The target is a pyridoxamine 5'-phosphate oxidase N-terminal domain-containing protein from Bacillota.

Target sequence: MKEIIDFLNTNKFGSLATCDGNKPDTRPFEVAYISDEGFLFYVSSDTELSKQLKANPNICFCATDEKYDYVKLVGAISFSNKQEDKDKVLANSNFAKKVYSSCGTDKMEIFYLPHGECMLHHHMGDNIVKEGF

Starting nanobody, numbered sequentially along its chain: QVQLVESGGGVVQPGRSLRLSCAASGFLFGILETGWYRQAPGKQRELVASIVLWLELINYADSVKGRFTISRDNSKNTMYLQMNSLKPEDTAVYYCATDRVVFGKVKTYWGQGTQVTVSS

Predicted complex (target, then binder):
């Protein structure tokens, strides 16, 4: 678990896969903050993505580094109602801080992945670490 | 060869308009932050306007809200800044910039800049 967390703290941007009804959809995305409560993400309210997540909370997040190692996170997300989670995202994501600082956080929604499966694939060793959380 | 090229700068009188263009070559503008920054003599570079497609956000500096409009034409791989009601305080070098994901990290690519001068 520590190796996967260390990977994601260094390689925060990847792709987030979501469900659009029966069709997959994906886009670039950031894991903004990692704590004992799970992996925190952010999205703008009233967007296609926000509506997809509310209709079907199942996701897969994948990030790859320059060594071609990659991490996957799989599970169901929950939306947060807490202002403190917005504050955590802004404190721990330079990208989120940059893009929301001038327009404010009224459209900012936080969701988190509290439980699921994660994996790290080591390209050079062809080794896989899989864990539940 | 990855390159951003700004154009449309110049010298104009207060109250006039200019339209800046930024053409990208060697890569496409993506869905992360793409926008315009400016740097006046003796000042730090500041954000003027940006589009963040993946979050569906458009940002403007307070000093340009209502006067400047950012837009993109993806078919021409070009970004624009329409600058109306120009003031002497808008005098600066204007830079095009775009963010890209490179192996889990964000890297920012910059143009060389175009001069905008607003004076009587």
């Amino acid at each position: 678990m520590k190796e996967i967390i260390d990977f994601l703290n260094t390689n925060k941007f990847g792709s987030l896969a979501t469900c659009d009804g029966n069709k997959p959809d994906t886009r670039p995305f950031e894991v903004a903050y990692i704590s004992d409560e799970g992996f925190l993400f952010y999205v703008s309210s009233d967007t296609e993505l926000s509506k997809q997540l509310k209709a079907n909370p199942n996701i897969c997040f994948c990030a790859t580094d320059e060594k071609y190692d990659y991490v996957k996170l799989v599970g169901a997300i929950s939306f947060s109602n807490k202002q403190e989670d917005k504050d955590k995202v802004l404190a721990n994501s330079n990208f989120a801080k940059k893009v929301y600082s001038s327009c404010g956080t009224d459209k900012m929604e936080i969701f988190y992945l509290p439980h699921g499966e994660c994996m790290l694939h080591h390209h050079m060793g062809d080794n896989i670490v899989k864990e539940g959380f | 060869q990855v390159q951003l090229v700004e154009s449309g700068g110049g010298v104009v009188q207060p109250g006039r308009s200019l339209r800046l263009s930024c053409a990208a070559s060697g890569f496409l503008f993506g869905i992360l932050e793409t926008g315009w920054y400016r740097q006046a003599p003796g000042k730090q570079r500041e954000l003027v306007a940006s589009i963040v497609l993946w979050l569906e956000l458009i940002n403007y500096a307070d000093s340009v809200k209502g006067r400047f409009t950012i837009s993109r034409d993806n078919s021409k791989n070009t970004m624009y800044l329409q600058m109306n009601s120009l003031k002497p305080e808008d005098t600066a070098v204007y830079y095009c910039a775009t963010d890209r994901v490179v192996f889990g990290k964000v890297k920012t690519y910059w143009g060389q800049g175009t001069q905008v001068t607003v004076s009587s």

All structures and outcomes described here are computed predictions, not laboratory measurements.

The first candidate makes two replacements in the binder, L to V at position 55 in CDR2 and V to W at position 101 in CDR3. L55 rests against target Y42 and Y100 and makes a backbone hydrogen bond to S44, while V101 touches target F13. Predicted binding is much weaker, and no reliable pose emerges. Valine may be too short or tryptophan too bulky, but their effects cannot be separated.

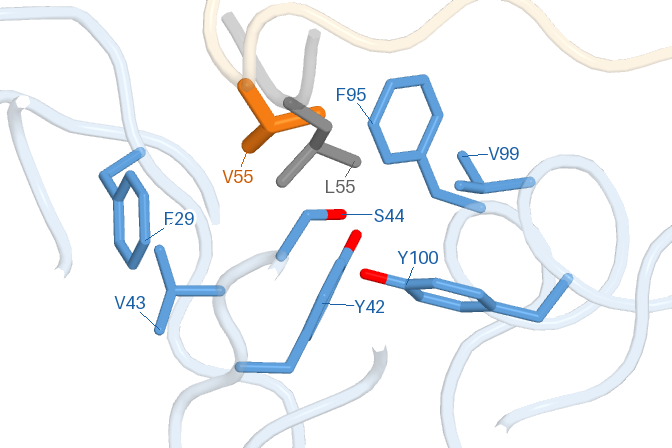
L to V at position 55 near target Y42, S44 and Y100, with the old side chain gray, the new one orange and target residues blue. Only one of the repeated predictions is pictured each time, with dashes for its possible hydrogen bonds; the text goes by what most predictions agree on, which may be fewer bonds.

Again from the starting design, a candidate combines L to I at position 55 with E to M at position 56, where the glutamate lies against target T47. It underperforms badly in silico and cannot be placed with confidence. Both candidates so far put a β-branched residue at position 55, which suggests that leucine's shape matters, although neither tests this alone.

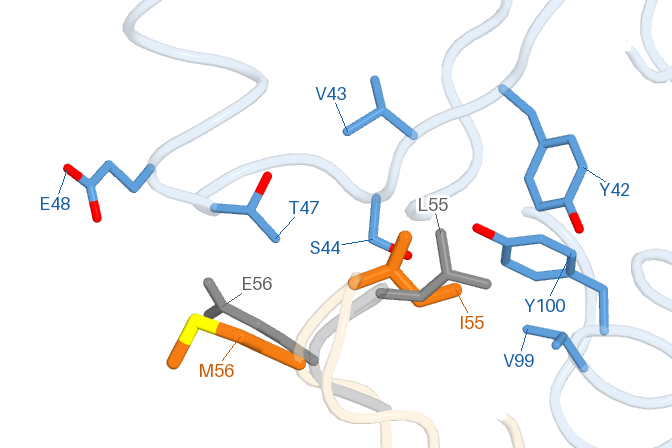
L to I at position 55 and E to M at position 56, near target Y42, S44, T47 and Y100.

Next come I to F at position 31 in CDR1 and F to K at position 103 in CDR3. I31 touches target P28, and F103 lies across target D65, E66 and Y68. The pair is predicted to be very harmful, leaving no dependable pose. Lysine might seem suited to two acidic neighbors, yet it may be a poor substitute for a flat ring; crowding at position 31 is also possible.

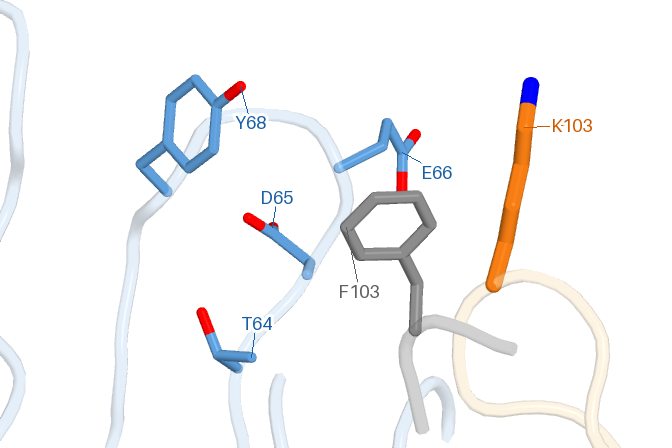
F to K at position 103, beside target D65, E66 and Y68.

Replacing D with Y at position 99 in CDR3 removes a salt bridge to target K98. The change is predicted to be harmless but no better, so the starting design remains the current lead. The tyrosine lies against K98 and hydrogen-bonds to it, and binder Y37 also gains a hydrogen bond to that lysine. These neutral contacts may make up for the lost charge pair.

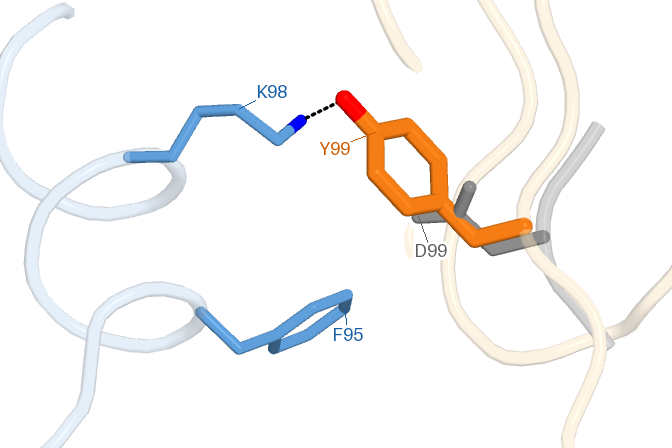
D to Y at position 99, beside target F95 and K98.

In CDR2, W to F at position 54 shrinks a ring that contacts target P28, F29, Y42 and F95. This candidate is superior by the score and becomes the current lead. The phenylalanine keeps F29 and F95, while binder I31 reaches target R27 and binder E56 hydrogen-bonds to the backbone of target E48. The smaller ring may let the neighboring loops settle more comfortably.

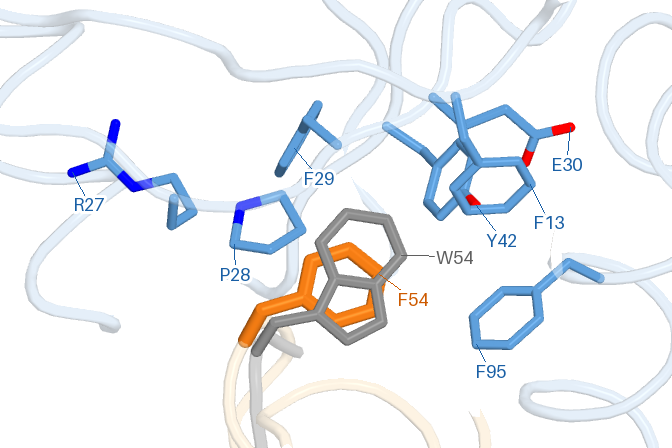
W to F at position 54, among target P28, F29, Y42 and F95.

Two glycines then change together, G to N at position 30 in CDR1 and G to S at position 104 in CDR3. G30 has no lasting contact, whereas G104 forms backbone-to-backbone hydrogen bonds with target K12, F13 and T64. Predicted binding is much stronger, and both replacements enter the current lead.

N30 now touches target P28, as binder I31 largely withdraws from it. S104 meets target N11, keeps the backbone bonds to F13 and T64, and adds side-chain hydrogen bonds to the backbones of both. Binder F54 also gains target Y42. The serine hydroxyl plausibly anchors CDR3, but the gain belongs to the pair.

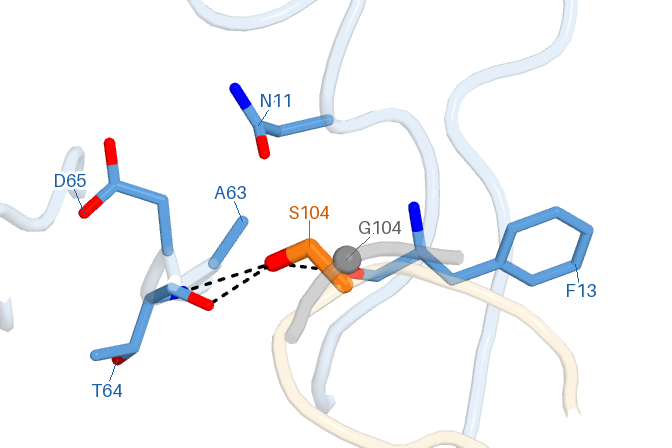
G to S at position 104, beside target N11, F13 and T64.

The following candidate has L to Y at position 32, a CDR1 site in contact with target F13, P28 and F95. It is far inferior by the score, and its pose is uncertain. This nonpolar patch probably lacks room for a longer, rigid side chain tipped with a hydroxyl.

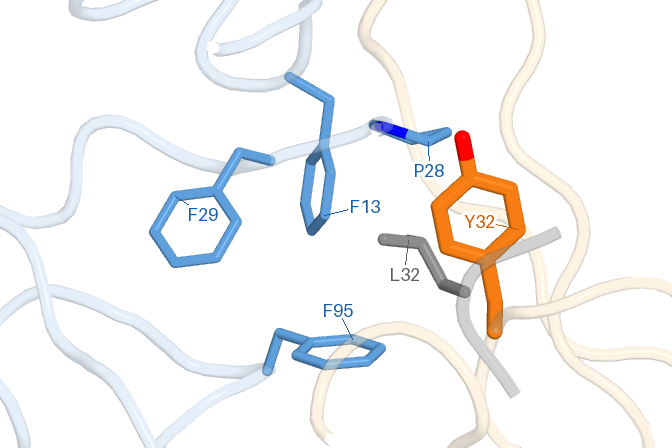
L to Y at position 32, among target F13, P28, F29 and F95.

S to L at position 104 exchanges the serine bonded to target F13 and T64 for a larger, nonpolar residue. Predicted binding weakens sharply, with no trustworthy complex to inspect. Since glycine is accommodated here without a hydroxyl, the likelier problem is bulk that keeps the two backbones apart.

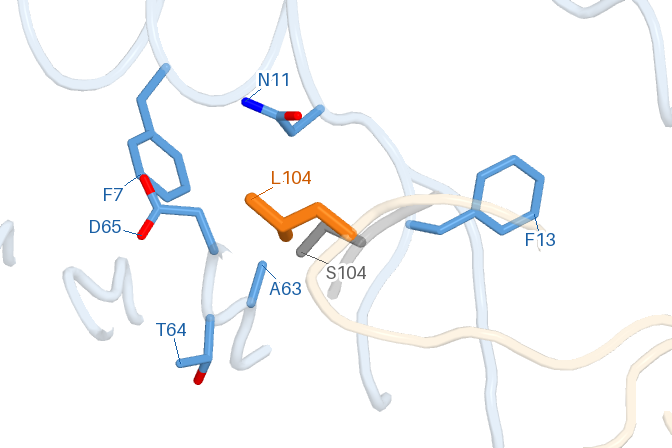
S to L at position 104, near target N11, F13, A63 and T64.

F to W at position 54 restores the original ring where phenylalanine now touches target F29, Y42 and F95. The reversal underperforms the current lead in silico. Tryptophan reaches the same partners, but binder L55 loses its backbone hydrogen bond to target S44. This supports the inference that the larger ring makes CDR2 harder to seat.

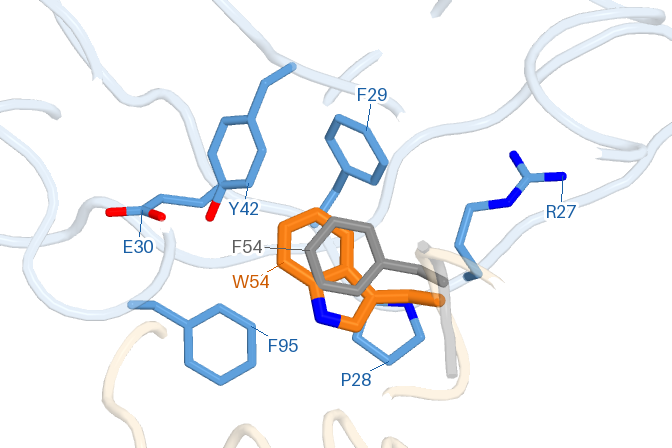
F to W at position 54, among target F29, Y42 and F95.

Another candidate pairs F to L at position 54 with F to Y at position 103. The first ring contacts target F29, Y42 and F95, and the second target D65, E66 and Y68. Together the replacements are predicted to be very harmful. L54 touches target R27 and F29 but misses Y42 and F95, Y103 misses target Y68, and binder L32 loses target F13 and P28. Poorer packing on the target's aromatic residues is a likely cause, though either replacement could be responsible.

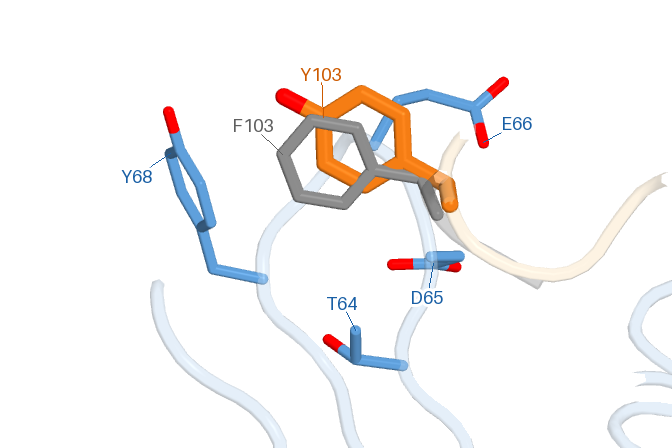
F to Y at position 103, beside target D65, E66 and Y68.

E to R at position 56 reverses the charge of a CDR2 residue that touches target T47 and hydrogen-bonds to the backbone of E48. Predicted binding is weaker. Arginine keeps T47 but not the hydrogen bond; binder F54 also loses target Y42 and F95, and binder L55 loses target Y100. Glutamate can accept a bond from a backbone amide, and may thereby steady the loop.

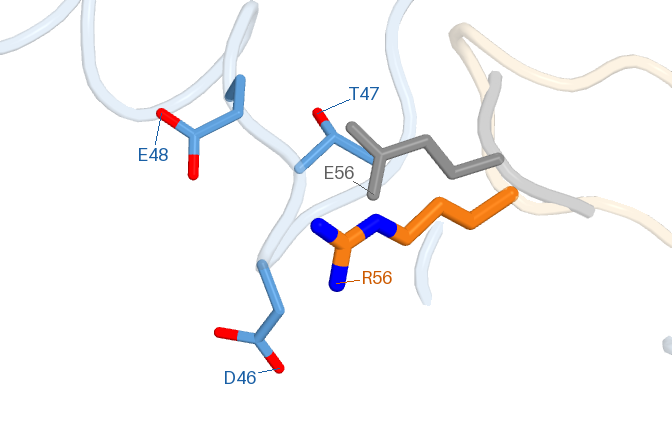
E to R at position 56, beside target D46, T47 and E48.

V to I at position 102 enlarges a CDR3 residue that has no persistent contact with the target. In silico the candidate is about level with the current lead, which is retained. Isoleucine finds no regular partner either, so its extra carbon probably has little to act on.

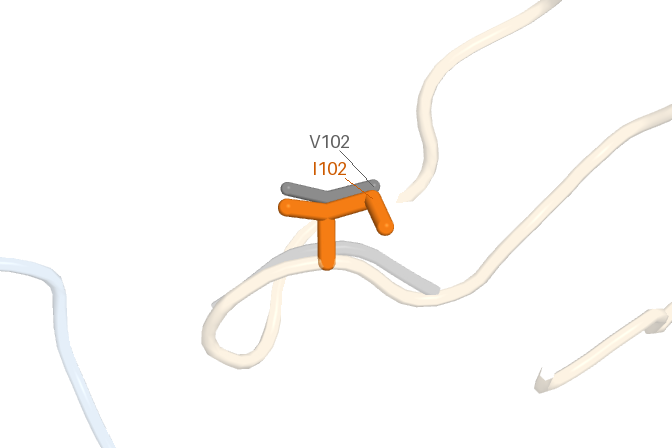
V to I at position 102, with no target residue close enough to be drawn.

Back in CDR1, I to R at position 31 puts a charge on a residue that now only grazes target P28. The result is far inferior by the score. Arginine merely brushes target R27, while binder L32 loses target F13 and binder S104 loses its backbone-to-backbone bond with target T64. A peripheral replacement thus appears able to disturb central contacts, perhaps through repulsion between the two arginines.

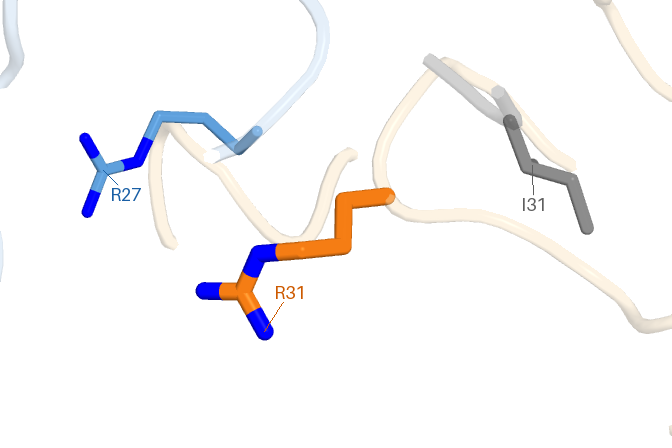
I to R at position 31 near target R27, with the old binder laid onto the new pose.

One residue away, N to I at position 30 offers a nonpolar side chain where asparagine meets target P28. This candidate underperforms in silico. Isoleucine touches the same proline and no other interaction changes, so the contacts do not explain the decline.

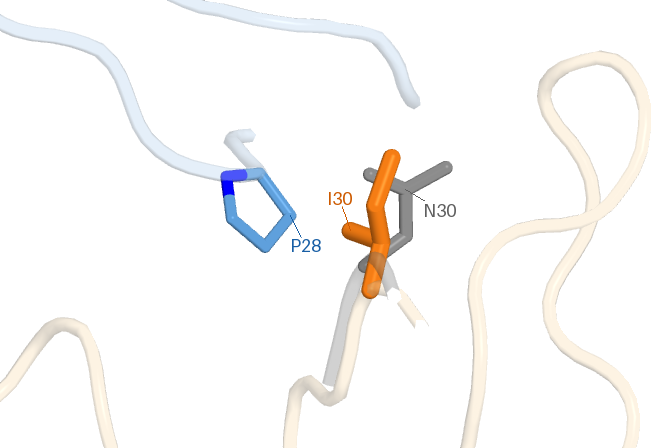
N to I at position 30, beside target P28.

In CDR3, V to L at position 101 accompanies S to A at position 104. V101 leans on target F13, and the S104 hydroxyl bonds to the backbones of target F13 and T64. The combination is predicted to be harmful. Leucine extends to target G14 and P28 as well as F13, and alanine pairs with the target backbone but has no hydroxyl. The missing side-chain bonds may outweigh the added packing, though leucine could itself be a poor fit.

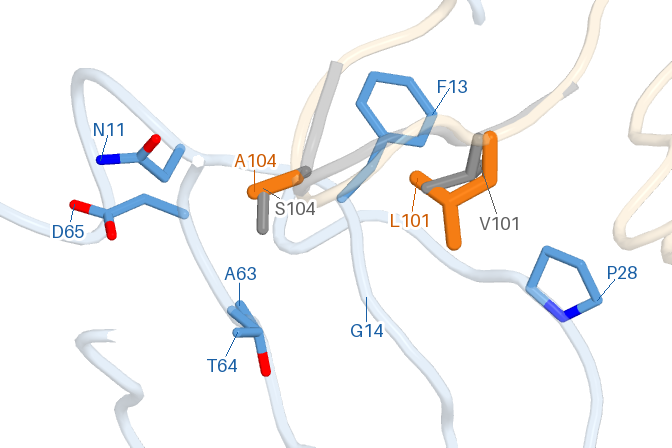
V to L at position 101 and S to A at position 104, near target N11, F13, G14, P28 and T64.

E to M at position 33 removes the charge from a CDR1 residue that touches target F95 and forms a salt bridge with K98. The replacement is predicted to be helpful and joins the current lead. Methionine lies against both F95 and K98. Elsewhere, binder S104 regains its backbone bond to target K12 and binder K105 forms a salt bridge with target E66, while binder L57 loses target Y100. A flexible nonpolar chain probably suits the ring and the lysine's hydrocarbon stem, especially as binder D99 still pairs with the charge.

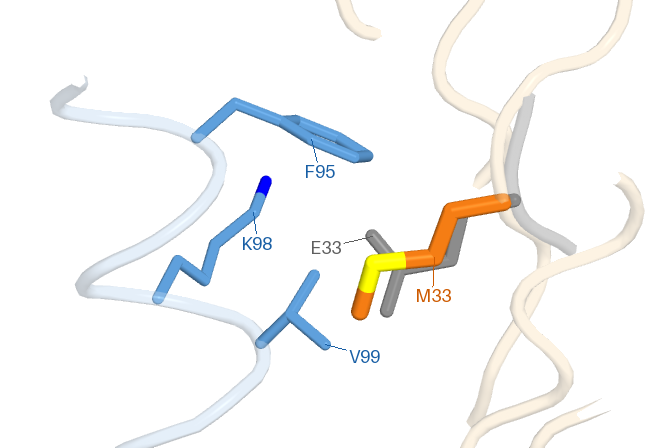
E to M at position 33, beside target F95, K98 and V99.

This candidate is the best overall, with predicted binding much stronger than at the start and a confidently modelled interface. It carries G to N at position 30, E to M at position 33, W to F at position 54 and G to S at position 104.

Final sequence: QVQLVESGGGVVQPGRSLRLSCAASGFLFNILMTGWYRQAPGKQRELVASIVLFLELINYADSVKGRFTISRDNSKNTMYLQMNSLKPEDTAVYYCATDRVVFSKVKTYWGQGTQVTVSS

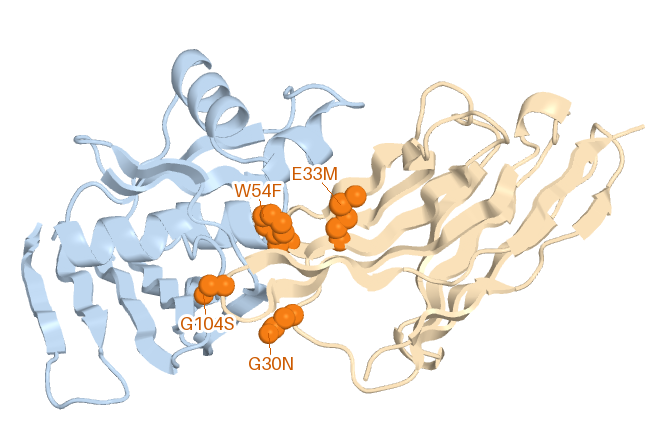
The whole final complex, with the target pale blue, the binder pale orange and side chains that differ from the start as orange spheres.

The predictions favor a binder that covers the target's nonpolar surface with side chains of closely matched size. Binder L32, M33, V52 and F54 gather around target F95, binder L55 meets target Y42 and Y100, and binder V101 and V106 cover target F13. Phenylalanine is preferred to tryptophan at position 54, and methionine to glutamate at position 33. Binder L55 and F103 seem worth keeping, although they are replaced only in pairs of changes.

Among polar residues, the predictions favor hydrogen bonds to the target's backbone: a small serine at position 104 for target F13 and T64, and glutamate at position 56 for target E48. Asparagine is preferred to isoleucine at position 30, while position 99 accepts aspartate or tyrosine and position 102 valine or isoleucine. They disfavor leucine's bulk at position 104, tyrosine at position 32, arginine at positions 31 and 56 and, less certainly, β-branched residues at position 55.